The target is the DUF1425 domain-containing protein from Alkanindiges hydrocarboniclasticus.

Target sequence: MHALLITSPQQKISGQIPYLAIQKLITGQQARHLLVQAQLFNSSGARQLIDYRVRWLDTNGIQVDTYMPWQVFSVEARQSAVLKVVAPNMQARDFVLELKRHD

Starting minibinder: MSFEELFFRALKENPKALEAFKNMDKSPKYKKIARKLLEEEFSKEGVSKEDREAFLPHAIDYHFYKYKKALAKR

Predicted structure:
């Protein structure tokens, strides 16, 4: 099994964006790196731009890095989109997905 | 081969990419050059666009930060 559905995605997500719902949160591996996929649904009538980043964690829950700049992602009005991120190293075993509005 | 191994092999085998990578903090153009050349190498290795976009934007900044931090310790 290469992918696992996170049953309580709020425990792995930091930040809230009005009209943007987390429909699914999946973890797995890609080329021996931790993989994160989040299906986001924009229930508003306007395209939303968001900033995201992932805090990568080791097996003890300690952040494995101290520098991860924000990236921009967009979700069209009334549509879903998939945010896919692969860890930059092979040491990451867990994560927190941080989201905020792109102002 | 892991994406991390491919990343560093691509830099090792492409002097233009390595030079741009080392200078990413000097101008935005160097990050664009390094990113473009890394994308091309990942594509040649059969890595899908979806996977390249999932890995490279984060990995390039992460590894550059580590590179600069290692230099500062000397």
């Amino acid at each position: 099994m290469h992918a696992l559905l996170i049953t309580s995605p709020q425990q792995k997500i930091s930040g809230q964006i009005p009209y943007l719902a987390i429909q699914k949160l999946i973890t797995g591996q890609q080329a021996r790196h931790l993989l994160v996929q989040a299906q986001l649904f924009n229930s508003s009538g306007a395209r939303q731009l968001i900033d995201y980043r992932v805090r990568w964690l080791d097996t003890n829950g300690i952040q494995v890095d101290t520098y991860m700049p924000w990236q921009v992602f967009s979700v069209e009005a009334r549509q879903s989109a998939v945010l896919k991120v692969v860890a930059p190293n092979m040491q990451a075993r867990d994560f927190v997905l941080e989201l905020k509005r792109h102002d | 081969m892991s994406f991390e191994e491919l990343f560093f092999r691509a830099l090792k085998e492409n002097p233009k990419a390595l030079e741009a990578f080392k200078n990413m903090d000097k101008s935005p153009k160097y990050k664009k050059i390094a990113r473009k050349l890394l994308e091309e190498e990942f594509s040649k290795e059969g890595v899908s666009k979806e996977d390249r976009e999932a890995f490279l934007p984060h990995a390039i900044d992460y590894h550059f930060y580590k590179y600069k931090k290692a230099l500062a310790k000397r």

Every structure and outcome here is a computed prediction, and none is a laboratory measurement.

The first candidate is A54S. The binder's Ala54, in helix 4, rests against the target's Lys84, Val85 and Val86 and shares a backbone hydrogen bond with Val86. Predicted affinity falls. Serine keeps that bond and the Lys84 contact but stops packing on the valines, probably because a hydroxyl suits their nonpolar surface less well than a methyl does.

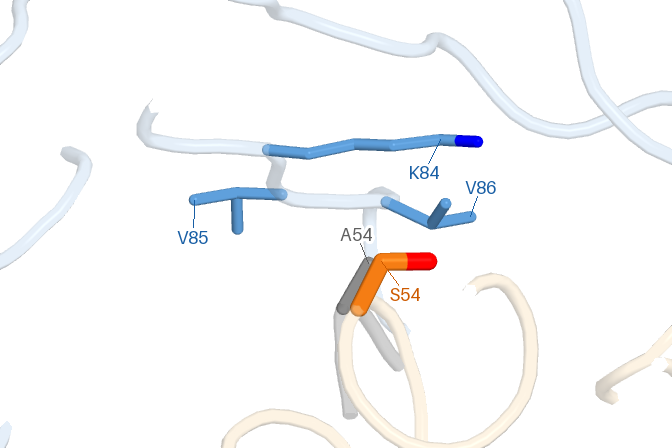
A54S beside target Lys84, Val85 and Val86, with the old side chain gray, the new one orange and target residues blue. The close-ups each come from a single predicted structure, whose polar contacts are dashed; the description keeps to bonds found in a majority of the models.

E50Y/Y62R changes two helix 4 residues. Binder Glu50 forms a salt bridge with target Lys84, while Tyr62 lies against the target's Asp65, Pro88 and Asn89, hydrogen bonding to Asn89. The pair is predicted to bind far worse, and no reliable pose emerges. Losing either the charge pair or the aromatic ring could be responsible.

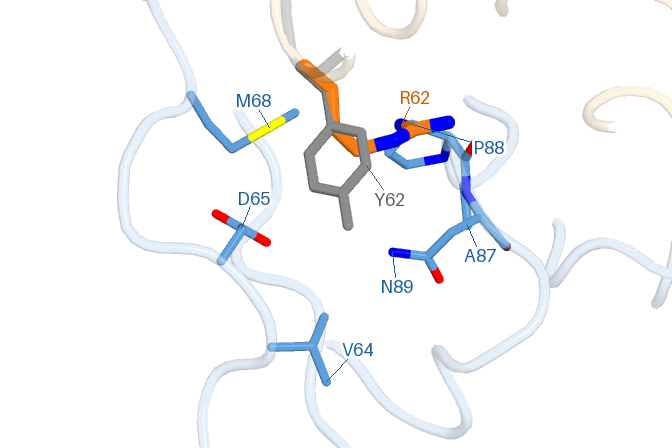
Y62R overlaid on the earlier pose, near target Asp65, Met68, Pro88 and Asn89.

Next is F3L/D51E. In the binder's helix 1, Phe3 covers target Gln30, Ala31, His33 and Val86. In helix 4, Asp51 hydrogen bonds to Gln30 and pairs with target Lys84. This candidate comes out far behind in the prediction. Leucine no longer reaches Gln30 or Val86, and glutamate touches Gln30 without making either polar interaction. Side-chain reach may matter at both positions.

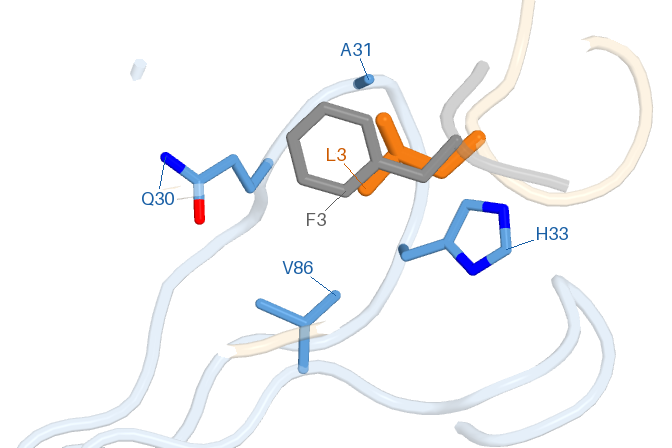
F3L with target Gln30, Ala31, His33 and Val86.

E4V replaces the binder's Glu4, a helix 1 residue that touches target Asn89 and hydrogen bonds to the Met90 backbone, while its own backbone bonds to target His33. Predicted affinity falls sharply. Valine finds no stable contact, the pose shifts, and binder Ser2 and Glu5 lose target Arg32. The carboxylate, which can accept a hydrogen bond as valine's side chain cannot, likely anchors this end of the helix.

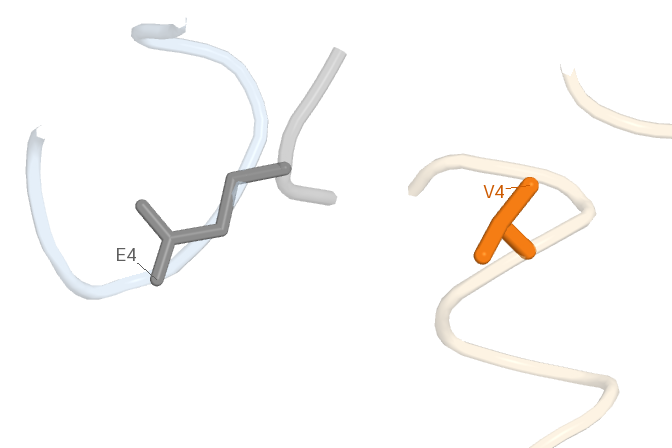
E4V, with the earlier binder superimposed on the new pose and no target residues drawn.

E4L puts a longer hydrophobic side chain in the same spot by target His33, Asn89 and Met90. It is predicted to bind much worse, with no dependable placement on the target. Nonpolar bulk apparently cannot substitute for the hydrogen bond to Met90.

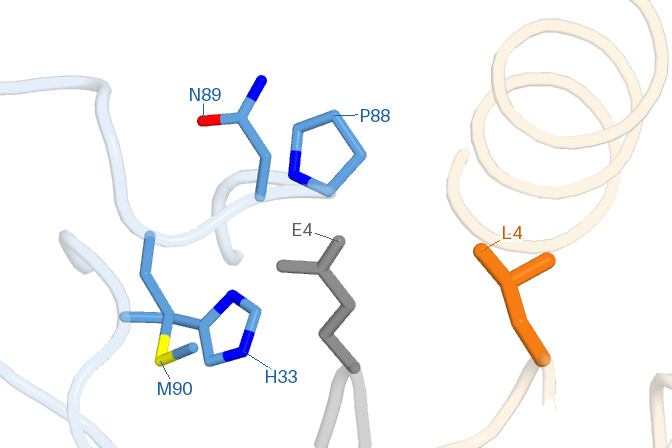
E4L overlaid on the earlier pose, with target His33, Pro88, Asn89 and Met90.

A54F/Y65Q alters binder Ala54, against the target's Lys84 to Val86 strand, and Tyr65, farther along helix 4, which hydrogen bonds to target Thr66 and leans on Tyr67. The prediction puts it well behind and yields no convincing complex. A phenyl ring may crowd the strand, though the loss of the tyrosine could also contribute.

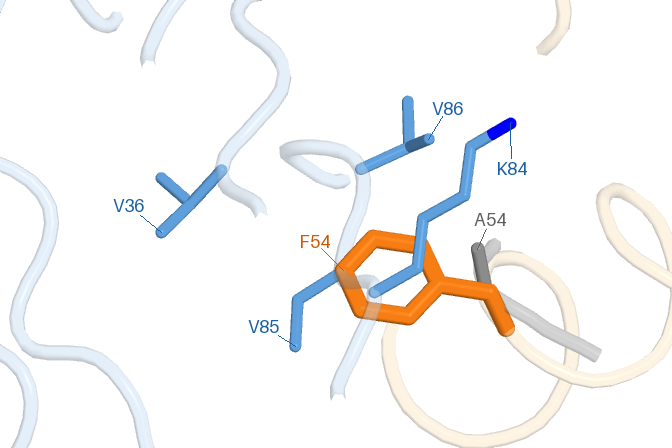
A54F overlaid on the earlier pose, with target Val36, Lys84, Val85 and Val86.

F3Y adds a hydroxyl to the binder ring that lies over target Gln30, Ala31, His33 and Val86. Predicted affinity rises. Tyrosine keeps all of that packing and the backbone bond to His33, and adds a hydrogen bond to Gln30. The gain probably comes from giving the glutamine's amide a polar partner without sacrificing the ring. The F3Y variant becomes the working design.

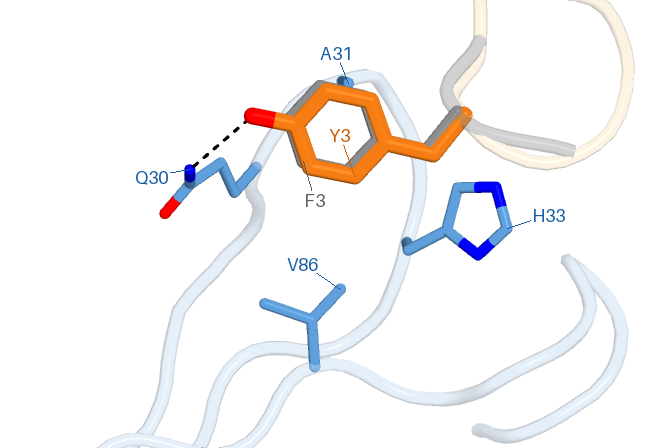
F3Y with target Gln30, Ala31, His33 and Val86.

On that background comes S2E/D51E. Binder Ser2, just before helix 1, touches target Arg32 and Met90, and Asp51 still links Gln30 and Lys84. The candidate is predicted to bind far worse than the working design. Glu2 gains a salt bridge to Arg32, but binder Glu5 loses its own, so the arginine merely changes partners. Glu51 holds Lys84 this time yet again misses the Gln30 hydrogen bond, a possible cost of its extra methylene.

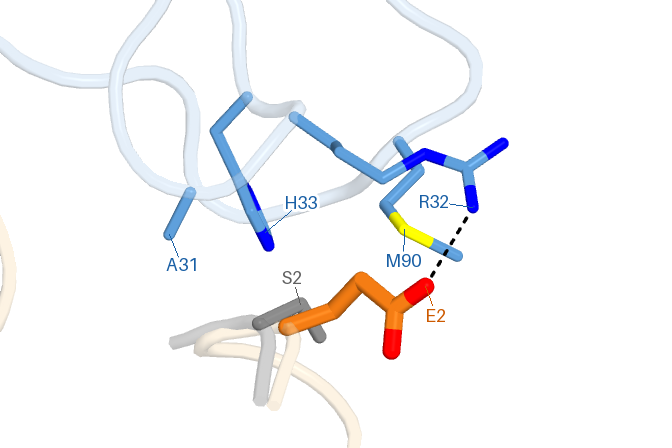
S2E with target Ala31, Arg32, His33 and Met90.

A54F now appears alone. In the working design, Ala54 touches target Lys84 and Val85 and bonds backbone to backbone with Val86. There is a large drop in predicted affinity. Phenylalanine keeps only the Lys84 contact, and binder Tyr3 loses both its Gln30 hydrogen bond and its packing on Val86. The ring seems too big to let the backbones meet. Taken with A54S, this suggests a site for something both small and nonpolar.

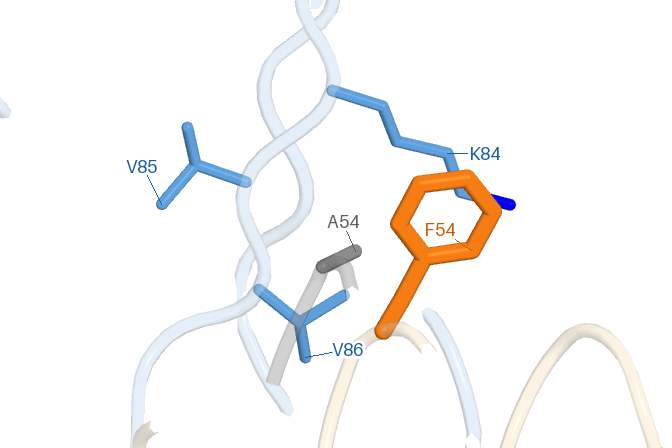
A54F with target Lys84, Val85 and Val86.

E4D/Y65D shortens binder Glu4, the partner of target Asn89 and Met90, and replaces binder Tyr65, which now touches only target Tyr67. It comes out far behind in the prediction. The binder's new Asp65 still meets Tyr67, whereas Asp4 stays with His33 and reaches neither Asn89 nor Met90. The same charge on a shorter arm may be insufficient, although the other mutation could share the blame.

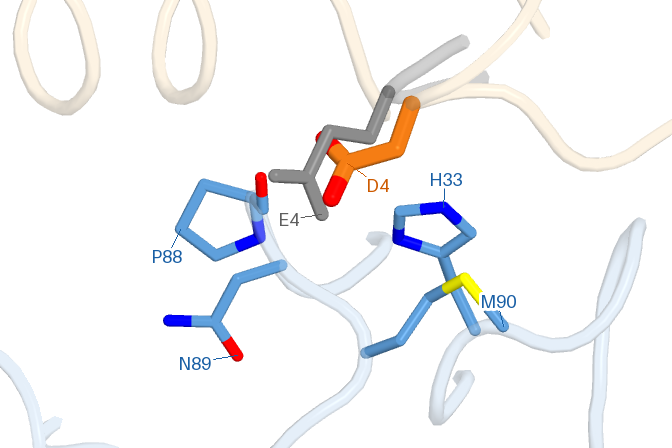
E4D with target His33, Pro88, Asn89 and Met90.

Y3T/D51S changes binder Tyr3 and Asp51, which both hydrogen bond to target Gln30. Tyr3 also covers His33 and Val86, and Asp51 pairs with Lys84. Predicted affinity falls steeply, and the binder has no well-defined pose. Small hydroxyl side chains presumably replace neither the ring's surface nor the acid's charge, but their separate effects are unknown.

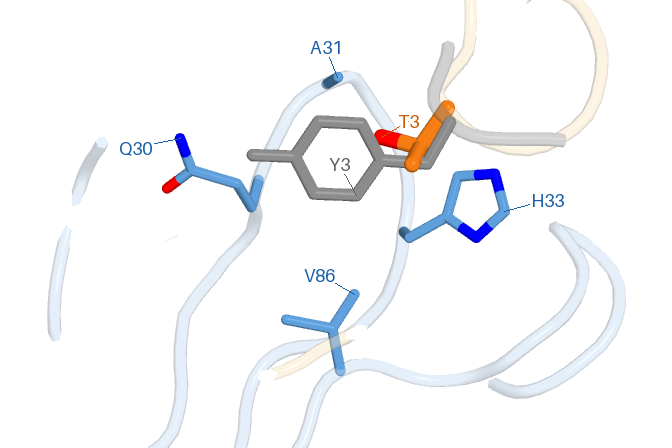
Y3T with target Gln30, Ala31, His33 and Val86.

In A59H/Y62V, both of the original helix 4 residues rest on target Pro88, and Tyr62 also contacts target Asp65 and Asn89. This combination is predicted to bind much worse. The binder shifts: His59 bonds to the backbone of target Val86, Val62 touches target Tyr67, and binder Lys66 pairs with target Asp65. Meanwhile, the hydrogen bonds from Tyr3 to Gln30 and from Glu4 to Met90 disappear. Reshaping the surface around Pro88 seems to cost more than the new contacts return.

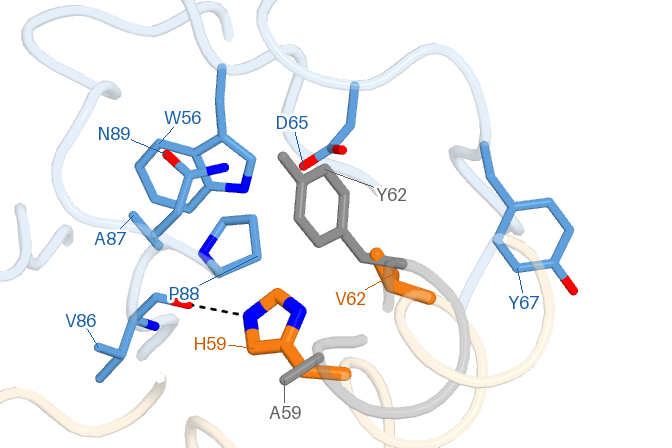
A59H/Y62V with target Trp56, Asp65, Tyr67, Val86, Pro88 and Asn89.

A59G/Y65K removes the binder methyl group on target Pro88 and swaps the tyrosine next to target Tyr67 for lysine. Predicted affinity falls. Lys65 maintains the Tyr67 contact, but Gly59 only grazes Pro88, and binder Phe55 loses target His33. Glycine may leave a gap and loosen the helix, though the lysine's share cannot be separated out.

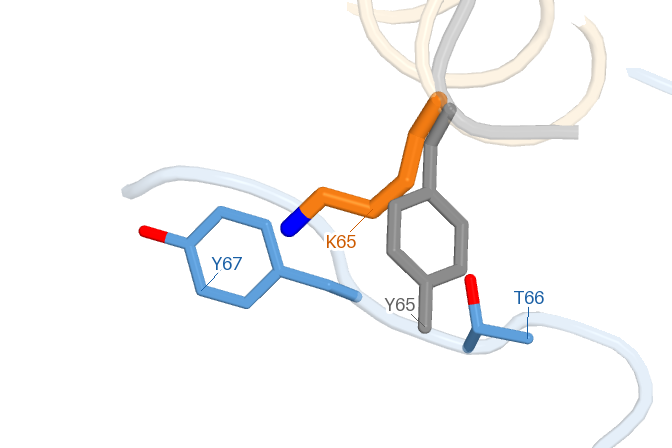
Y65K with target Thr66 and Tyr67.

Y3S/Y65F replaces the binder ring spanning target Gln30, Ala31, His33 and Val86, and takes the hydroxyl off the one beside Tyr67. The prediction places it a long way behind. Phe65 still packs against Tyr67, while Ser3 touches only His33 and loses its hydrogen bonds. Position 3 is the likelier cause, since its hydroxyl probably needs the ring to carry it to Gln30.

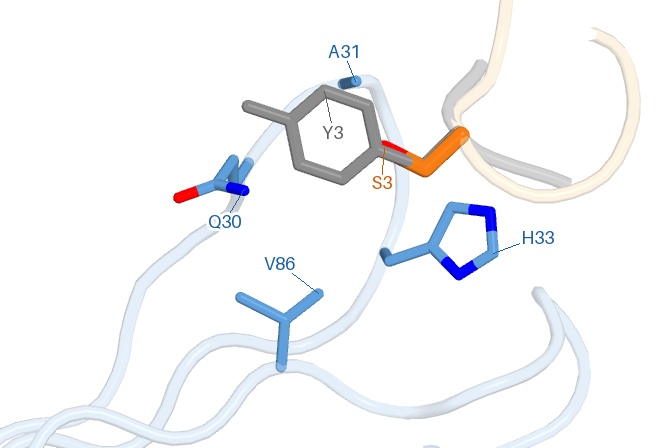
Y3S with target Gln30, Ala31, His33 and Val86.

A54F/P57L combines a change against the target's Lys84 to Val86 strand with one at binder Pro57, a helix 4 residue that just brushes target Gln71. It is predicted to bind far worse. Leu57 makes no lasting contact, and the other changes repeat those of A54F alone, including the lost Val86 backbone bond. The phenylalanine is probably enough to explain the result.

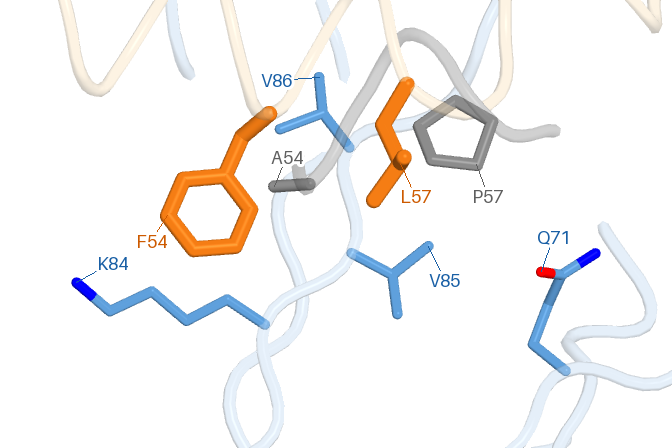
A54F/P57L with target Gln71, Lys84, Val85 and Val86.

E4K/D51E reverses the charge of binder Glu4, beside target Asn89 and Met90, and lengthens Asp51, between target Gln30 and Lys84. Predicted affinity drops substantially. Lys4 retains only the backbone bond to His33, which fits an ammonium group's inability to accept a hydrogen bond. Glu51 touches Gln30 but loses both polar links, so either mutation may contribute.

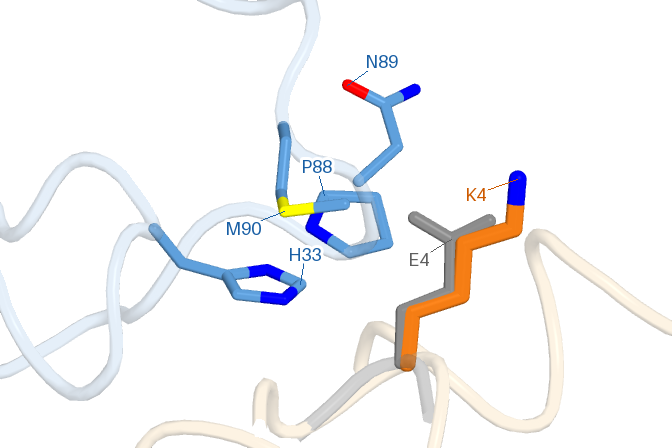
E4K with target His33, Pro88, Asn89 and Met90.

P57T/H58Q changes neighbors in the binder's helix 4. Pro57 hardly reaches target Gln71, and His58 contacts target Pro88 in the working design. This candidate comes out ahead in the prediction. Thr57 packs against Gln71, and Gln58 hydrogen bonds to target Trp56 while nestling among Trp56, Met68, Val85 and Pro88. Binder Tyr62 also picks up Met68. Glutamine's flexible chain and polar tip plausibly fit this largely hydrophobic patch better than histidine's ring, and removing proline may relax the helix, but neither mutation is tested alone. Both join F3Y in the working design.

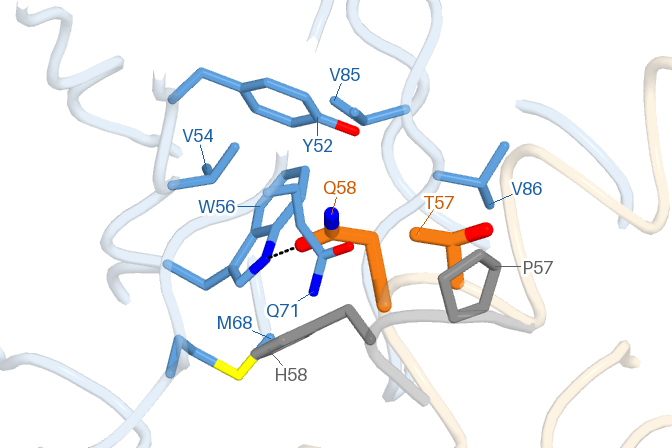
P57T/H58Q with target Trp56, Met68, Gln71, Val85 and Val86.

E4L is then tried on this background, again replacing the glutamate that contacts target His33, Asn89 and Met90. Predicted affinity falls a long way, and no trustworthy pose is found. The added helix 4 contacts apparently cannot compensate for losing this polar anchor.

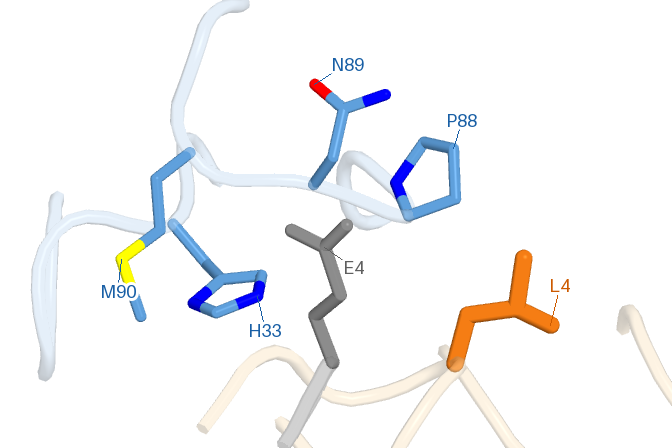
E4L superimposed on the working design's pose, with target His33, Pro88, Asn89 and Met90.

The best design overall carries F3Y/P57T/H58Q. It has a confidently modelled interface and is predicted to bind far better than the starting minibinder.

Final sequence: MSYEELFFRALKENPKALEAFKNMDKSPKYKKIARKLLEEEFSKEGVSKEDREAFLTQAIDYHFYKYKKALAKR

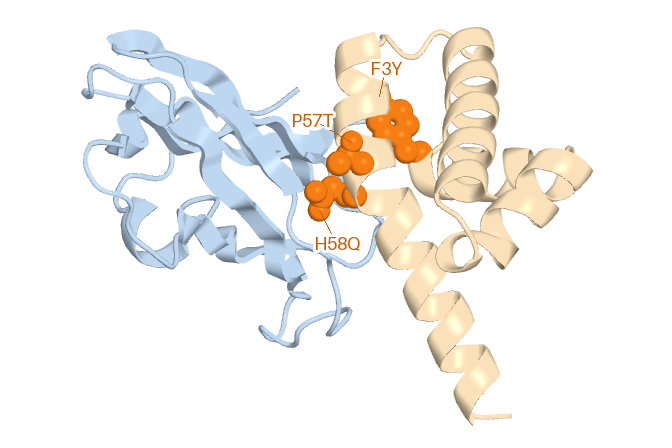
The final complex, with the target pale blue, the binder pale orange and the side chains that differ from the start shown as orange spheres.

For this target, the predictions favor a binder anchored by the start of helix 1 and one face of helix 4. Position 3 wants an aromatic ring over target His33 and Val86, preferably tyrosine for its bond to Gln30. Position 4 wants glutamate reaching the Met90 backbone, and position 54 wants alanine, small and nonpolar, to allow the backbone bond with Val86. Threonine 57 and glutamine 58 are favored as a pair, facing the target's Gln71 and the patch around Trp56.

On weaker evidence, from paired mutations only, the predictions favor keeping binder Asp51 between target Gln30 and Lys84, Glu50 beside Lys84, and Ala59 and Tyr62 against Pro88. They disfavor valine or leucine at position 4 and a ring or hydroxyl at 54, and probably also smaller side chains at 3 and a longer acid at 51. New contacts elsewhere bring no predicted benefit in the candidates that lose these anchors.